# Fitting an antibody to the surface of KhpA

The antibody in this tutorial covers a mixed surface on the RNA-binding protein KhpA: strands bearing acidic side chains, some exposed hydrophobic residues, and a basic stretch of helix and loop. None of these designs has been made or tested, so all structures and outcomes are predictions.

Target sequence: MSDGKIVESVVTYITKQIVDDADTVEVEVASDGPDAVVAEVRTAKSDMGRVIGRRGRVARAIRSVARAAGDEEGLSVQVEFLD

Starting antibody Fv: VH: QVQLQESGPGLVAPSQSLSITCTVSGFRLRRYGVNWVRQPPGKGLEWLGMISSKGETNYNSALKSRLSISKDNSKSQVFLKMNSLHTDDTARYYCARGSELKLRYWGQGTTVTVSS VL: DIVLTQSPASLSASVGETVTITCRASGNIDDALAWYQQKQGKSPQLLVYYADNLEDGVPSRFSGSGSGTQYSLKINSLQPDDFGSYYCQHFSDLSTFGGGTKLEIK

In silico complex, binder last:
Amino acid sequence: MSDGKIVESVVTYITKQIVDDADTVEVEVASDGPDAVVAEVRTAKSDMGRVIGRRGRVARAIRSVARAAGDEEGLSVQVEFLD
Amino acid sequence: QVQLQESGPGLVAPSQSLSITCTVSGFRLRRYGVNWVRQPPGKGLEWLGMISSKGETNYNSALKSRLSISKDNSKSQVFLKMNSLHTDDTARYYCARGSELKLRYWGQGTTVTVSS
Amino acid sequence: DIVLTQSPASLSASVGETVTITCRASGNIDDALAWYQQKQGKSPQLLVYYADNLEDGVPSRFSGSGSGTQYSLKINSLQPDDFGSYYCQHFSDLSTFGGGTKLEIK
């Protein structure tokens, strides 16, 4: 039974590369049912636009990588950006 | 499944205080902020304020002196208090969950009538 | 404080037409703008966020655009179910809603 550590590590790394204020980035992985997790990502308020991106392109890329990391752990993954 | 439900007094006299409770389920208040929005009959939406996941509050500038938002994370409840009510405060009051610069989940709203 | 001015205040259109609703901000809001639909007697429903991101489950005939101080919601191929009111909302340090647009289907 995986605890989502790969998902947490990957999402944390990528988010820190995208934002201006890497030190405020916090990622928590919570259960979303059997073999499913939500990566809950907190950033500085001023960085929210960077993690979403125009037409959702940045968020979509983060979600794609998170899902790939989840595949390594047998987890389905959703990502939520907290304000 | 995410749900929010407002519970308020229905009818309140002018000059008194309004208290509304938003009870949430399907998410934790430690992780998500909640916004309050009202709508007078036949009129548009008016943002009242919000409380963040970390407990920070922001208020509509025009109403700030009369508003207070608080929460109890362990009870999954958010509280709206408004003092010195006037008949113009008659409205349907909503709570809504915020994230990603959007309000995706809304309660059904509760109607408050301010009348003698 | 930032003020959002929606136009038009009301609009009538036929099924199949394309309509555009605009939202002008009194200052730059850096794309932090959402659009909502509200049917009579119901809670608002999110359509678009961060100017041009379509919310999951919203039909692709809805789209958002704009930047800076000017934003638009476009509805292609209008359907009877699109009748209702539309609101924009910005997210800066504080938030406000636009005055609303009532869309009536002929």
């Amino acid at each position: 039974m995986s605890d989502g550590k790969i998902v947490e590590s990957v999402v944390t790394y990528i988010t820190k590369q995208i934002v201006d204020d890497a030190d405020t980035v916090e990622v928590e992985v919570a259960s979303d049912g059997p073999d499913a997790v939500v990566a809950e990502v907190r950033t500085a308020k001023s960085d929210m636009g960077r993690v979403i991106g125009r037409r959702g392109r940045v968020a979509r890329a983060i979600r794609s990588v998170a899902r790939a990391a989840g595949d390594e752990e047998g987890l389905s993954v959703q990502v939520e950006f907290l304000d | 499944q995410v749900q929010l439900q407002e519970s308020g007094p229905g009818l309140v006299a002018p000059s008194q205080s309004l208290s509304i409770t938003c009870t949430v389920s399907g998410f934790r208040l430690r992780r998500y902020g909640v916004n309050w929005v009202r709508q007078p009959p036949g009129k548009g939406l008016e943002w009242l304020g919000m409380i963040s996941s970390k407990g920070e509050t922001n208020y509509n500038s025009a109403l700030k002196s009369r508003l207070s938002i608080s929460k109890d994370n362990s009870k999954s409840q958010v509280f709206l208090k408004m003092n010195s009510l006037h008949t113009d405060d008659t409205a349907r009051y909503y709570c809504a969950r915020g994230s990603e610069l959007k309000l995706r989940y809304w309660g059904q709203g509760t109607t408050v009538t301010v009348s003698s | 404080d930032i003020v959002l001015t929606q136009s038009p205040a009301s609009l009538s259109a036929s099924v199949g037409e394309t309509v555009t609703i605009t939202c002008r901000a009194s200052g730059n809001i850096d794309d932090a703008l959402a659009w909502y639909q509200q049917k009579q007697g119901k809670s608002p429903q999110l359509l678009v966020y961060y100017a041009d991101n379509l919310e999951d489950g919203v039909p692709s005939r809805f789209s958002g655009s704009g930047s800076g101080t000017q934003y638009s919601l476009k509805i292609n191929s209008l359907q009877p179910d699109d009748f209702g009111s539309y609101y924009c909302q910005h997210f800066s340090d504080l938030s406000t809603f636009g005055g609303g647009t009532k869309l009536e289907i002929k």

Numbering runs sequentially along each chain, without an antibody scheme. Initially, heavy-chain R30, R31, K54 and R97 pair with target glutamates, while light-chain D31 and D52 pair with target R54. Each step modifies the current lead, the best design so far.

## Step 1: Heavy-chain Y32→F and L101→S

What happens when Y32→F removes a hydroxyl and L101→S introduces a small polar residue?

Result: The design ranks lower and is dropped. In the current lead, heavy-chain Y32 in CDR-H1 hydrogen-bonds to target E40 and lies against E40, E80 and L82, while heavy-chain L101 in CDR-H3 touches target M48. The variant cannot be placed reliably, and neither change can be blamed alone.

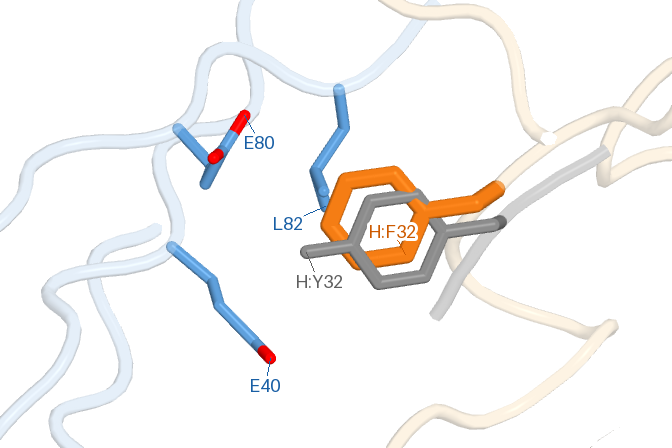
Heavy-chain Y32→F, with the old side chain gray, the new one orange, and target E40, E80 and L82 blue. Each close-up shows one of several predicted models, with close polar atoms joined by dashes; the text follows the consensus of the predictions, so the two can differ.

## Step 2: Heavy-chain R31→L and K54→D

How does the interface respond when R31→L removes a positive charge and K54→D reverses another?

Result: Predicted binding is reduced, so the current lead stays. Heavy-chain L31 rests against target E40 and L82 but lacks arginine's salt bridges to E28 and E40. In CDR-H2, heavy-chain D54 forfeits the bridge to target E26. Lost charge at position 31 is a plausible cause, though not isolated.

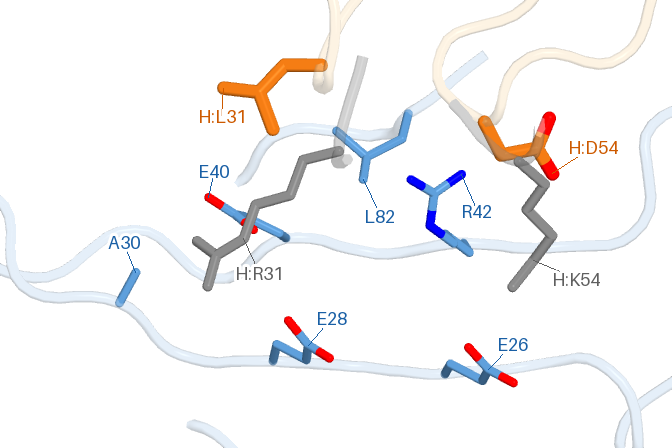
Heavy-chain R31→L and K54→D with target E26, E28, E40, R42 and L82.

## Step 3: Heavy-chain L101→F and light-chain Y50→R

What follows when L101→F adds an aromatic ring and Y50→R trades one for a charge?

Result: The design ranks far lower and is discarded. Heavy-chain L101 normally meets target M48, and light-chain Y50 in CDR-L2 covers target G49, I52 and G53. Arginine may suit that basic neighborhood poorly, but the new binding arrangement is too uncertain to tell.

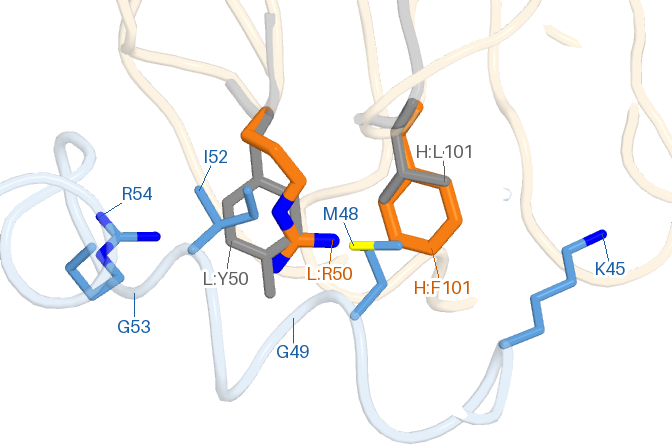
Light-chain Y50→R and heavy-chain L101→F with target M48, G49, I52 and G53.

## Step 4: Heavy-chain S99→N and light-chain D93→S

How do the polar swaps S99→N in CDR-H3 and D93→S in CDR-L3 fare?

Result: The modelled interface deteriorates, and neither is kept. Heavy-chain 99 exchanges its hydrogen bond to target E80 for contact with M48 and D83. Heavy-chain R30 and E100 also lose salt bridges to target E28 and R63, respectively. Light-chain 93 only grazes target K45 either way, making the asparagine the likelier cause.

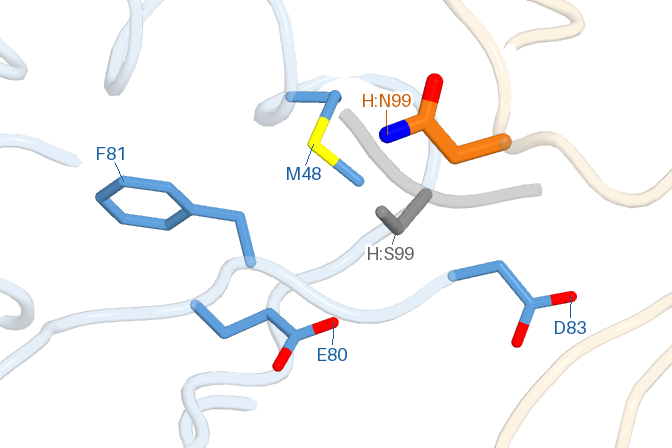
Heavy-chain S99→N with target M48, E80, F81 and D83.

## Step 5: Light-chain D52→S and S92→T

What comes of neutralizing a CDR-L2 charge with D52→S, alongside S92→T?

Result: This variant is predicted to bind worse and is set aside. Light-chain S52 loses aspartate's salt bridge to target R54 and its hydrogen bond to the R55 backbone. Light-chain 92 loses its backbone hydrogen bond to target K45. Either change could be responsible.

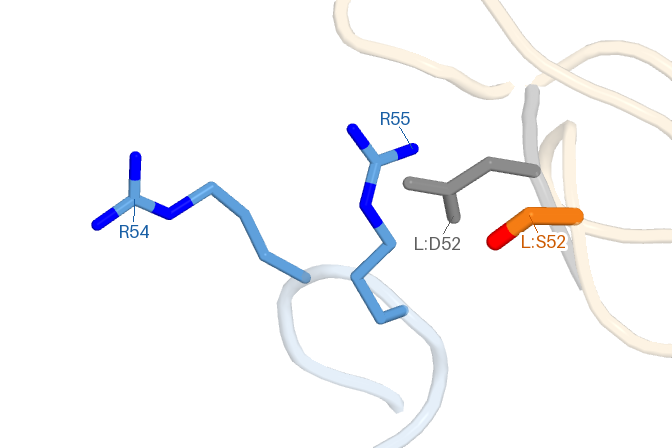
Light-chain D52→S with target R54 and R55.

## Step 6: Heavy-chain G98→S and light-chain D52→E

What if G98→S adds a hydroxyl to CDR-H3 while D52→E lengthens the acid?

Result: Predicted binding is about unchanged, and the current lead stands. Heavy-chain S98 hydrogen-bonds to target D83, and light-chain E52 pairs with target R55 and R60 instead of R54. Packing lost elsewhere, including heavy-chain R31 against target E40, may offset these gains.

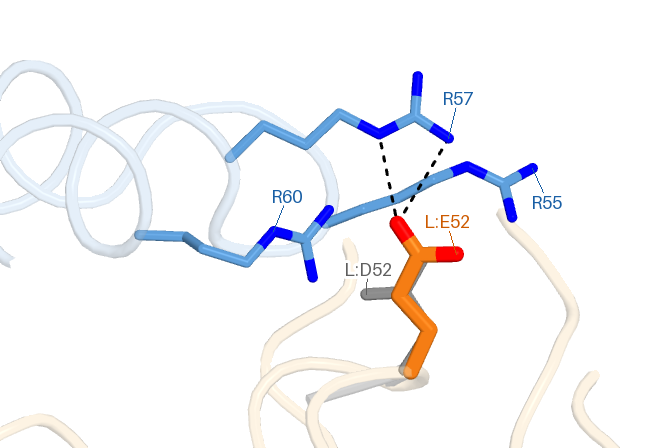
Light-chain D52→E with target R55, R57 and R60, the old binder overlaid on the new pose.

## Step 7: Heavy-chain G98→I

Does the added bulk of G98→I matter?

Result: The design ranks about the same and is not adopted. Glycine and isoleucine both merely brush target D83, suggesting a position with room to spare and little to grip.

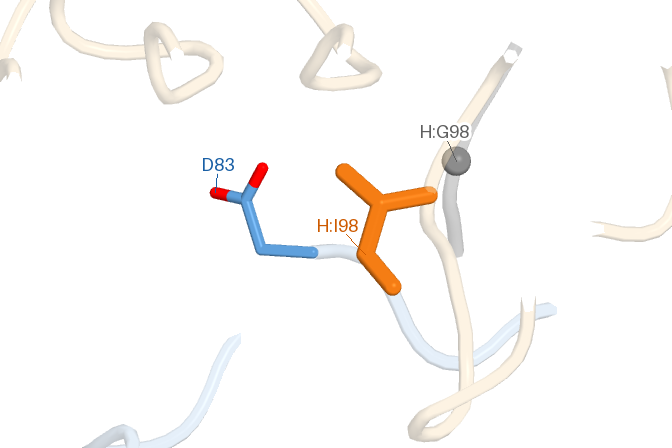
Heavy-chain G98→I with target D83.

## Step 8: Heavy-chain S99→T and L101→K

How does CDR-H3 take an extra methyl from S99→T and a charge from L101→K?

Result: Predicted binding is improved, and this becomes the current lead. Heavy-chain T99 keeps the hydrogen bond to target E80, while heavy-chain K101 leaves target M48 without finding a lasting partner. The antibody shifts: heavy-chain R104 now pairs with target E80, and heavy-chain E100 meets target I52, although the bridge from heavy-chain R30 to target E28 is among the losses. This repositioning may explain the gain, but neither change earns sole credit.

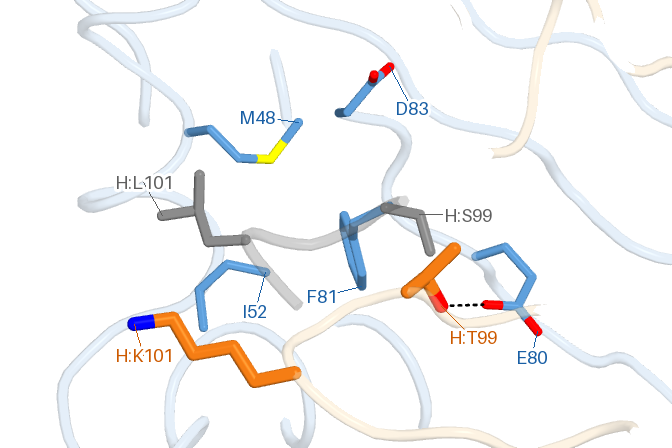
Heavy-chain S99→T and L101→K with target M48, I52, E80, F81 and D83.

## Step 9: Heavy-chain Y32→N

What does Y32→N do by replacing the ring with a small amide?

Result: The design ranks far lower and is rejected. Tyrosine spans target E40, E80 and L82 while hydrogen-bonding to E40. With asparagine, no dependable complex emerges. It can form hydrogen bonds too, but probably lacks the necessary reach and surface.

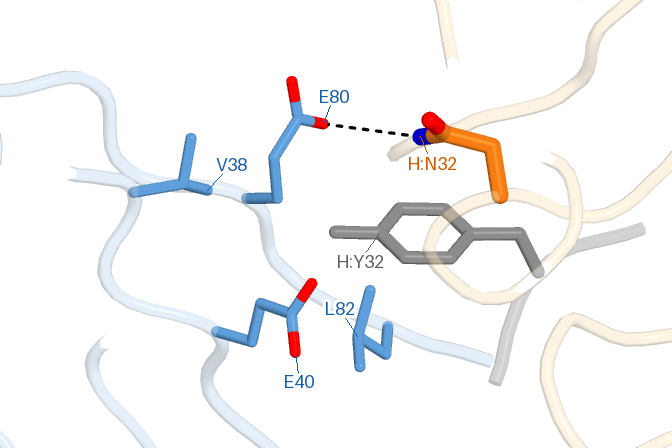
Heavy-chain Y32→N with target V38, E40, E80 and L82.

## Step 10: Heavy-chain R31→K and light-chain D56→T

What happens when R31→K preserves a charge and D56→T removes one?

Result: Predicted binding is essentially unchanged, and neither change is retained. Heavy-chain K31 maintains the salt bridges to target E28 and E40, so lysine appears an adequate substitute. Light-chain T56 gives up a bridge to target R67 with no evident net cost.

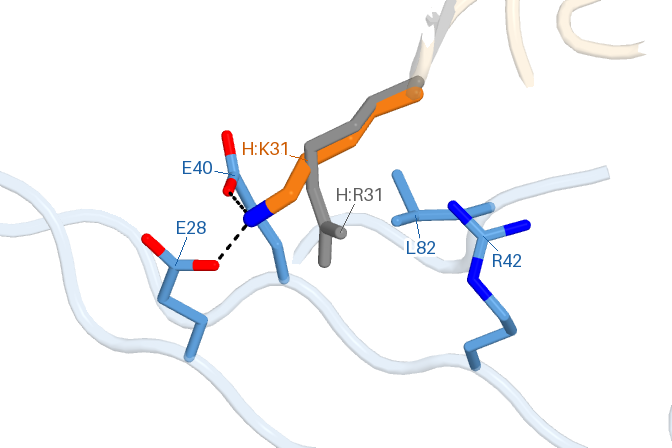
Heavy-chain R31→K with target E28, E40, R42 and L82.

## Step 11: Heavy-chain R31→W and light-chain Y50→M

How do the hydrophobic replacements R31→W and Y50→M fare?

Result: The variant is predicted to bind far worse and is dropped. Tryptophan cannot reproduce arginine's salt bridges to target E28 and E40, and methionine lacks the ring that lies across target I52, R55 and G56. Either loss may matter, but the variant's placement is unresolved.

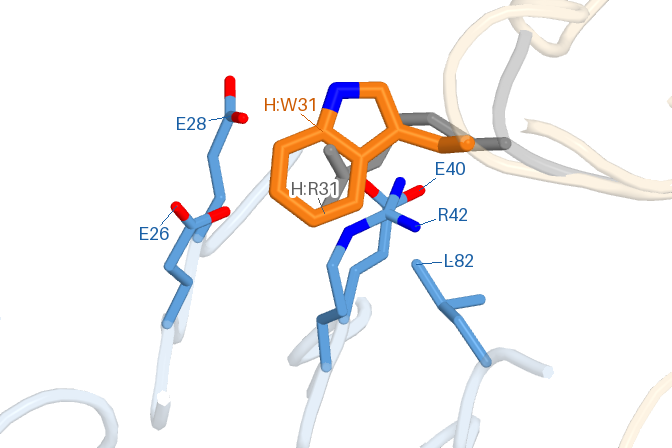
Heavy-chain R31→W with target E26, E28, E40, R42 and L82.

## Step 12: Heavy-chain Y32→K and light-chain Y50→G

What follows when Y32→K and Y50→G each replace a tyrosine?

Result: Predicted binding is greatly reduced, so the current lead remains. The heavy-chain ring against target E40, E80 and L82 disappears, as does the light-chain ring against target I52, R55 and G56. No trustworthy orientation is found, perhaps because these rings help seat the antibody.

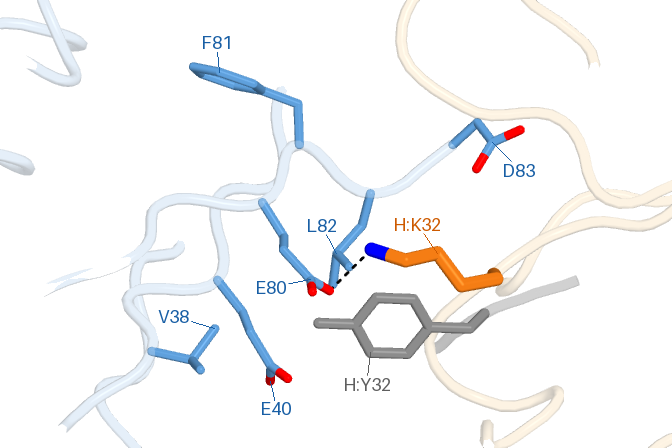
Heavy-chain Y32→K with target V38, E40, E80 and L82.

## Step 13: Heavy-chain R104→N

What is the effect of R104→N, which shortens and neutralizes a CDR-H3 side chain?

Result: The modelled interface deteriorates sharply, and arginine stays. Heavy-chain R104 hydrogen-bonds to target Q78 and forms a salt bridge with E80, which asparagine scarcely reaches. Heavy-chain S53 also loses a hydrogen bond to target D83. This lone change suggests that arginine's length and charge matter here.

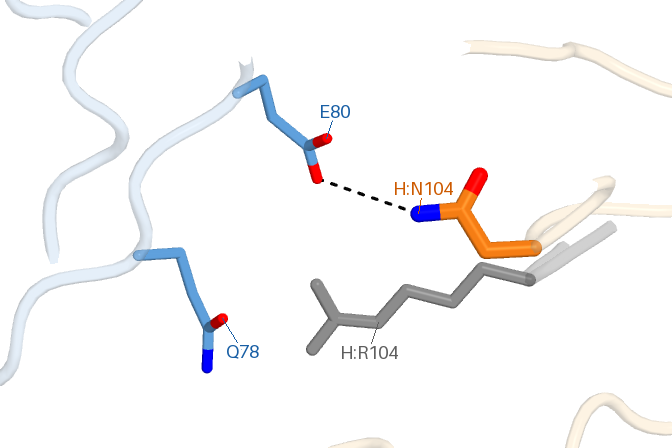
Heavy-chain R104→N with target Q78 and E80.

## Step 14: Heavy-chain R30→T

What is the effect of R30→T, which shortens and neutralizes a CDR-H1 side chain?

Result: The design ranks higher and becomes the current lead. Heavy-chain R30, unpaired with target E28 since step 8, only skims target R42. With threonine, the binder's backbone hydrogen-bonds to R42, and heavy-chain R31 settles against target E40. The smaller residue may let the loop sit more snugly.

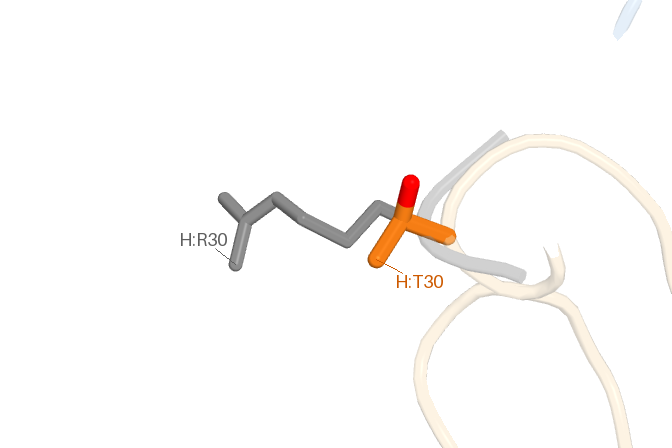
Heavy-chain R30→T, with no target residue near enough to be drawn.

## Step 15: Heavy-chain K54→D and G98→I, light-chain A32→N

What do K54→D, G98→I and A32→N do together?

Result: The combination is predicted to bind better, and all are carried forward. Heavy-chain 54 moves from grazing target D83 to grazing target K45, while the other changed positions make no persistent contact before or after. Heavy-chain E100 leaves target I52 but gains a backbone hydrogen bond to D83, and light-chain D52 comes to rest against target R55. Direct contacts do not explain the gain, and no individual change can claim it.

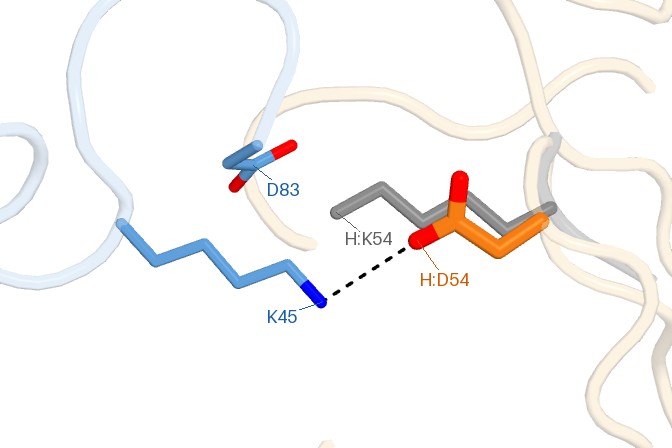
Heavy-chain K54→D with target K45 and D83.

## Step 16: Heavy-chain E100→Y, light-chain D31→W and D56→W

What happens when E100→Y, D31→W and D56→W exchange acids for aromatics?

Result: The design ranks far lower and is discarded. Heavy-chain Y100 contacts target M48, I52 and F81 but loses the salt bridge to R63. Light-chain W31 lies against target R54 and R55 without aspartate's bridge to R55, and light-chain W56 lets go of target R67 and Q78. Added packing apparently cannot repay the lost charge pairing.

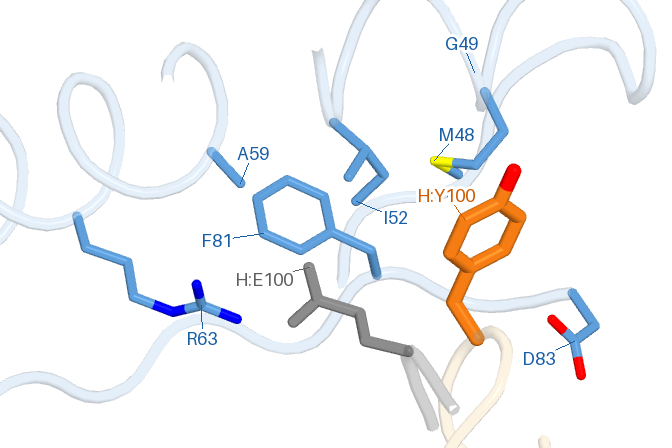
Heavy-chain E100→Y with target M48, I52, R63, F81 and D83.

## Step 17: Heavy-chain Y32→R

How does the positive charge of Y32→R suit this position?

Result: Predicted binding is greatly reduced, and tyrosine stays. Arginine replaces tyrosine's hydrogen bond and packing at target E40 with salt bridges to E40 and E80. However, heavy-chain R28 loses its bridge to target E40, heavy-chain R31 its packing there, and heavy-chain T99 its hydrogen bond to target E80. The newcomer seems to compete with its neighbors for partners.

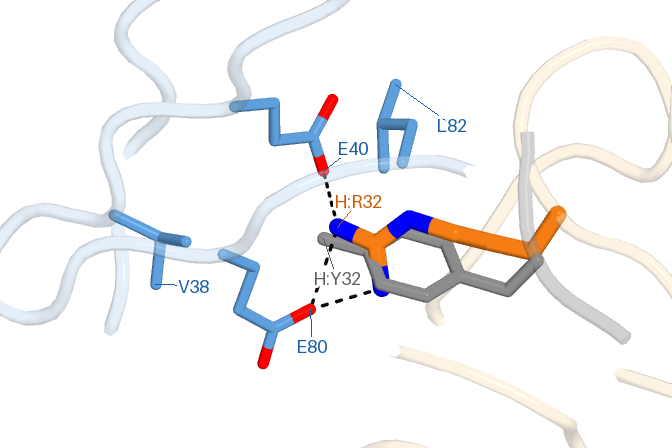
Heavy-chain Y32→R with target V38, E40, E80 and L82.

## The final design

The best design comes from step 15. It carries heavy-chain R30→T, K54→D, G98→I, S99→T and L101→K, plus light-chain A32→N. It ranks far higher than the start, and its interface is confidently predicted.

Final sequence: VH: QVQLQESGPGLVAPSQSLSITCTVSGFRLTRYGVNWVRQPPGKGLEWLGMISSDGETNYNSALKSRLSISKDNSKSQVFLKMNSLHTDDTARYYCARITEKKLRYWGQGTTVTVSS VL: DIVLTQSPASLSASVGETVTITCRASGNIDDNLAWYQQKQGKSPQLLVYYADNLEDGVPSRFSGSGSGTQYSLKINSLQPDDFGSYYCQHFSDLSTFGGGTKLEIK

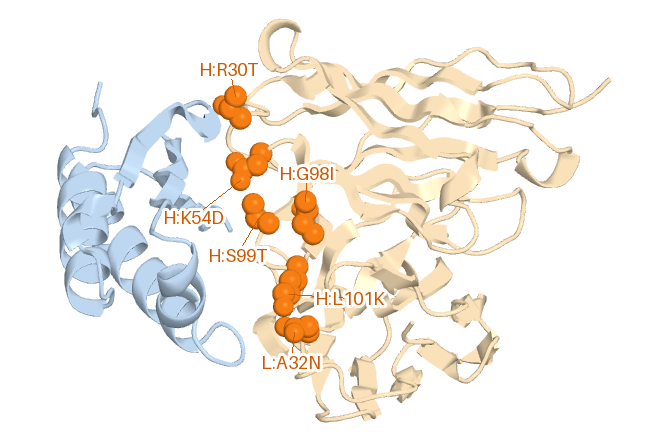
The final complex, with the target pale blue, the binder pale orange, and side chains that differ from the start as orange spheres.

## What KhpA wants from a binder

Over the acidic strands, the predictions favor well-placed positive charges. Heavy-chain R28 and R31 engage target E28 and E40, with lysine apparently acceptable at 31. Heavy-chain R97 and R104 engage target E80, joined by a small hydroxyl-bearing residue at heavy-chain 99. Single changes give the clearest support to heavy-chain R104 and Y32, the latter combining a flat ring with a hydrogen bond. Threonine is favored over arginine at heavy-chain 30.

Over the basic region, the predictions favor acids: heavy-chain E100 facing target R63, and light-chain D31 and D52 facing target R55, with light-chain Y50 supplying a ring nearby. This evidence is less direct, because those positions change only in combinations.

The changes to avoid are replacing either tyrosine, swapping these paired charges for hydrophobic bulk, and adding a charge whose partners are already occupied. The predicted gains come with changes that preserve the main anchors and appear to help neighboring residues settle onto the target.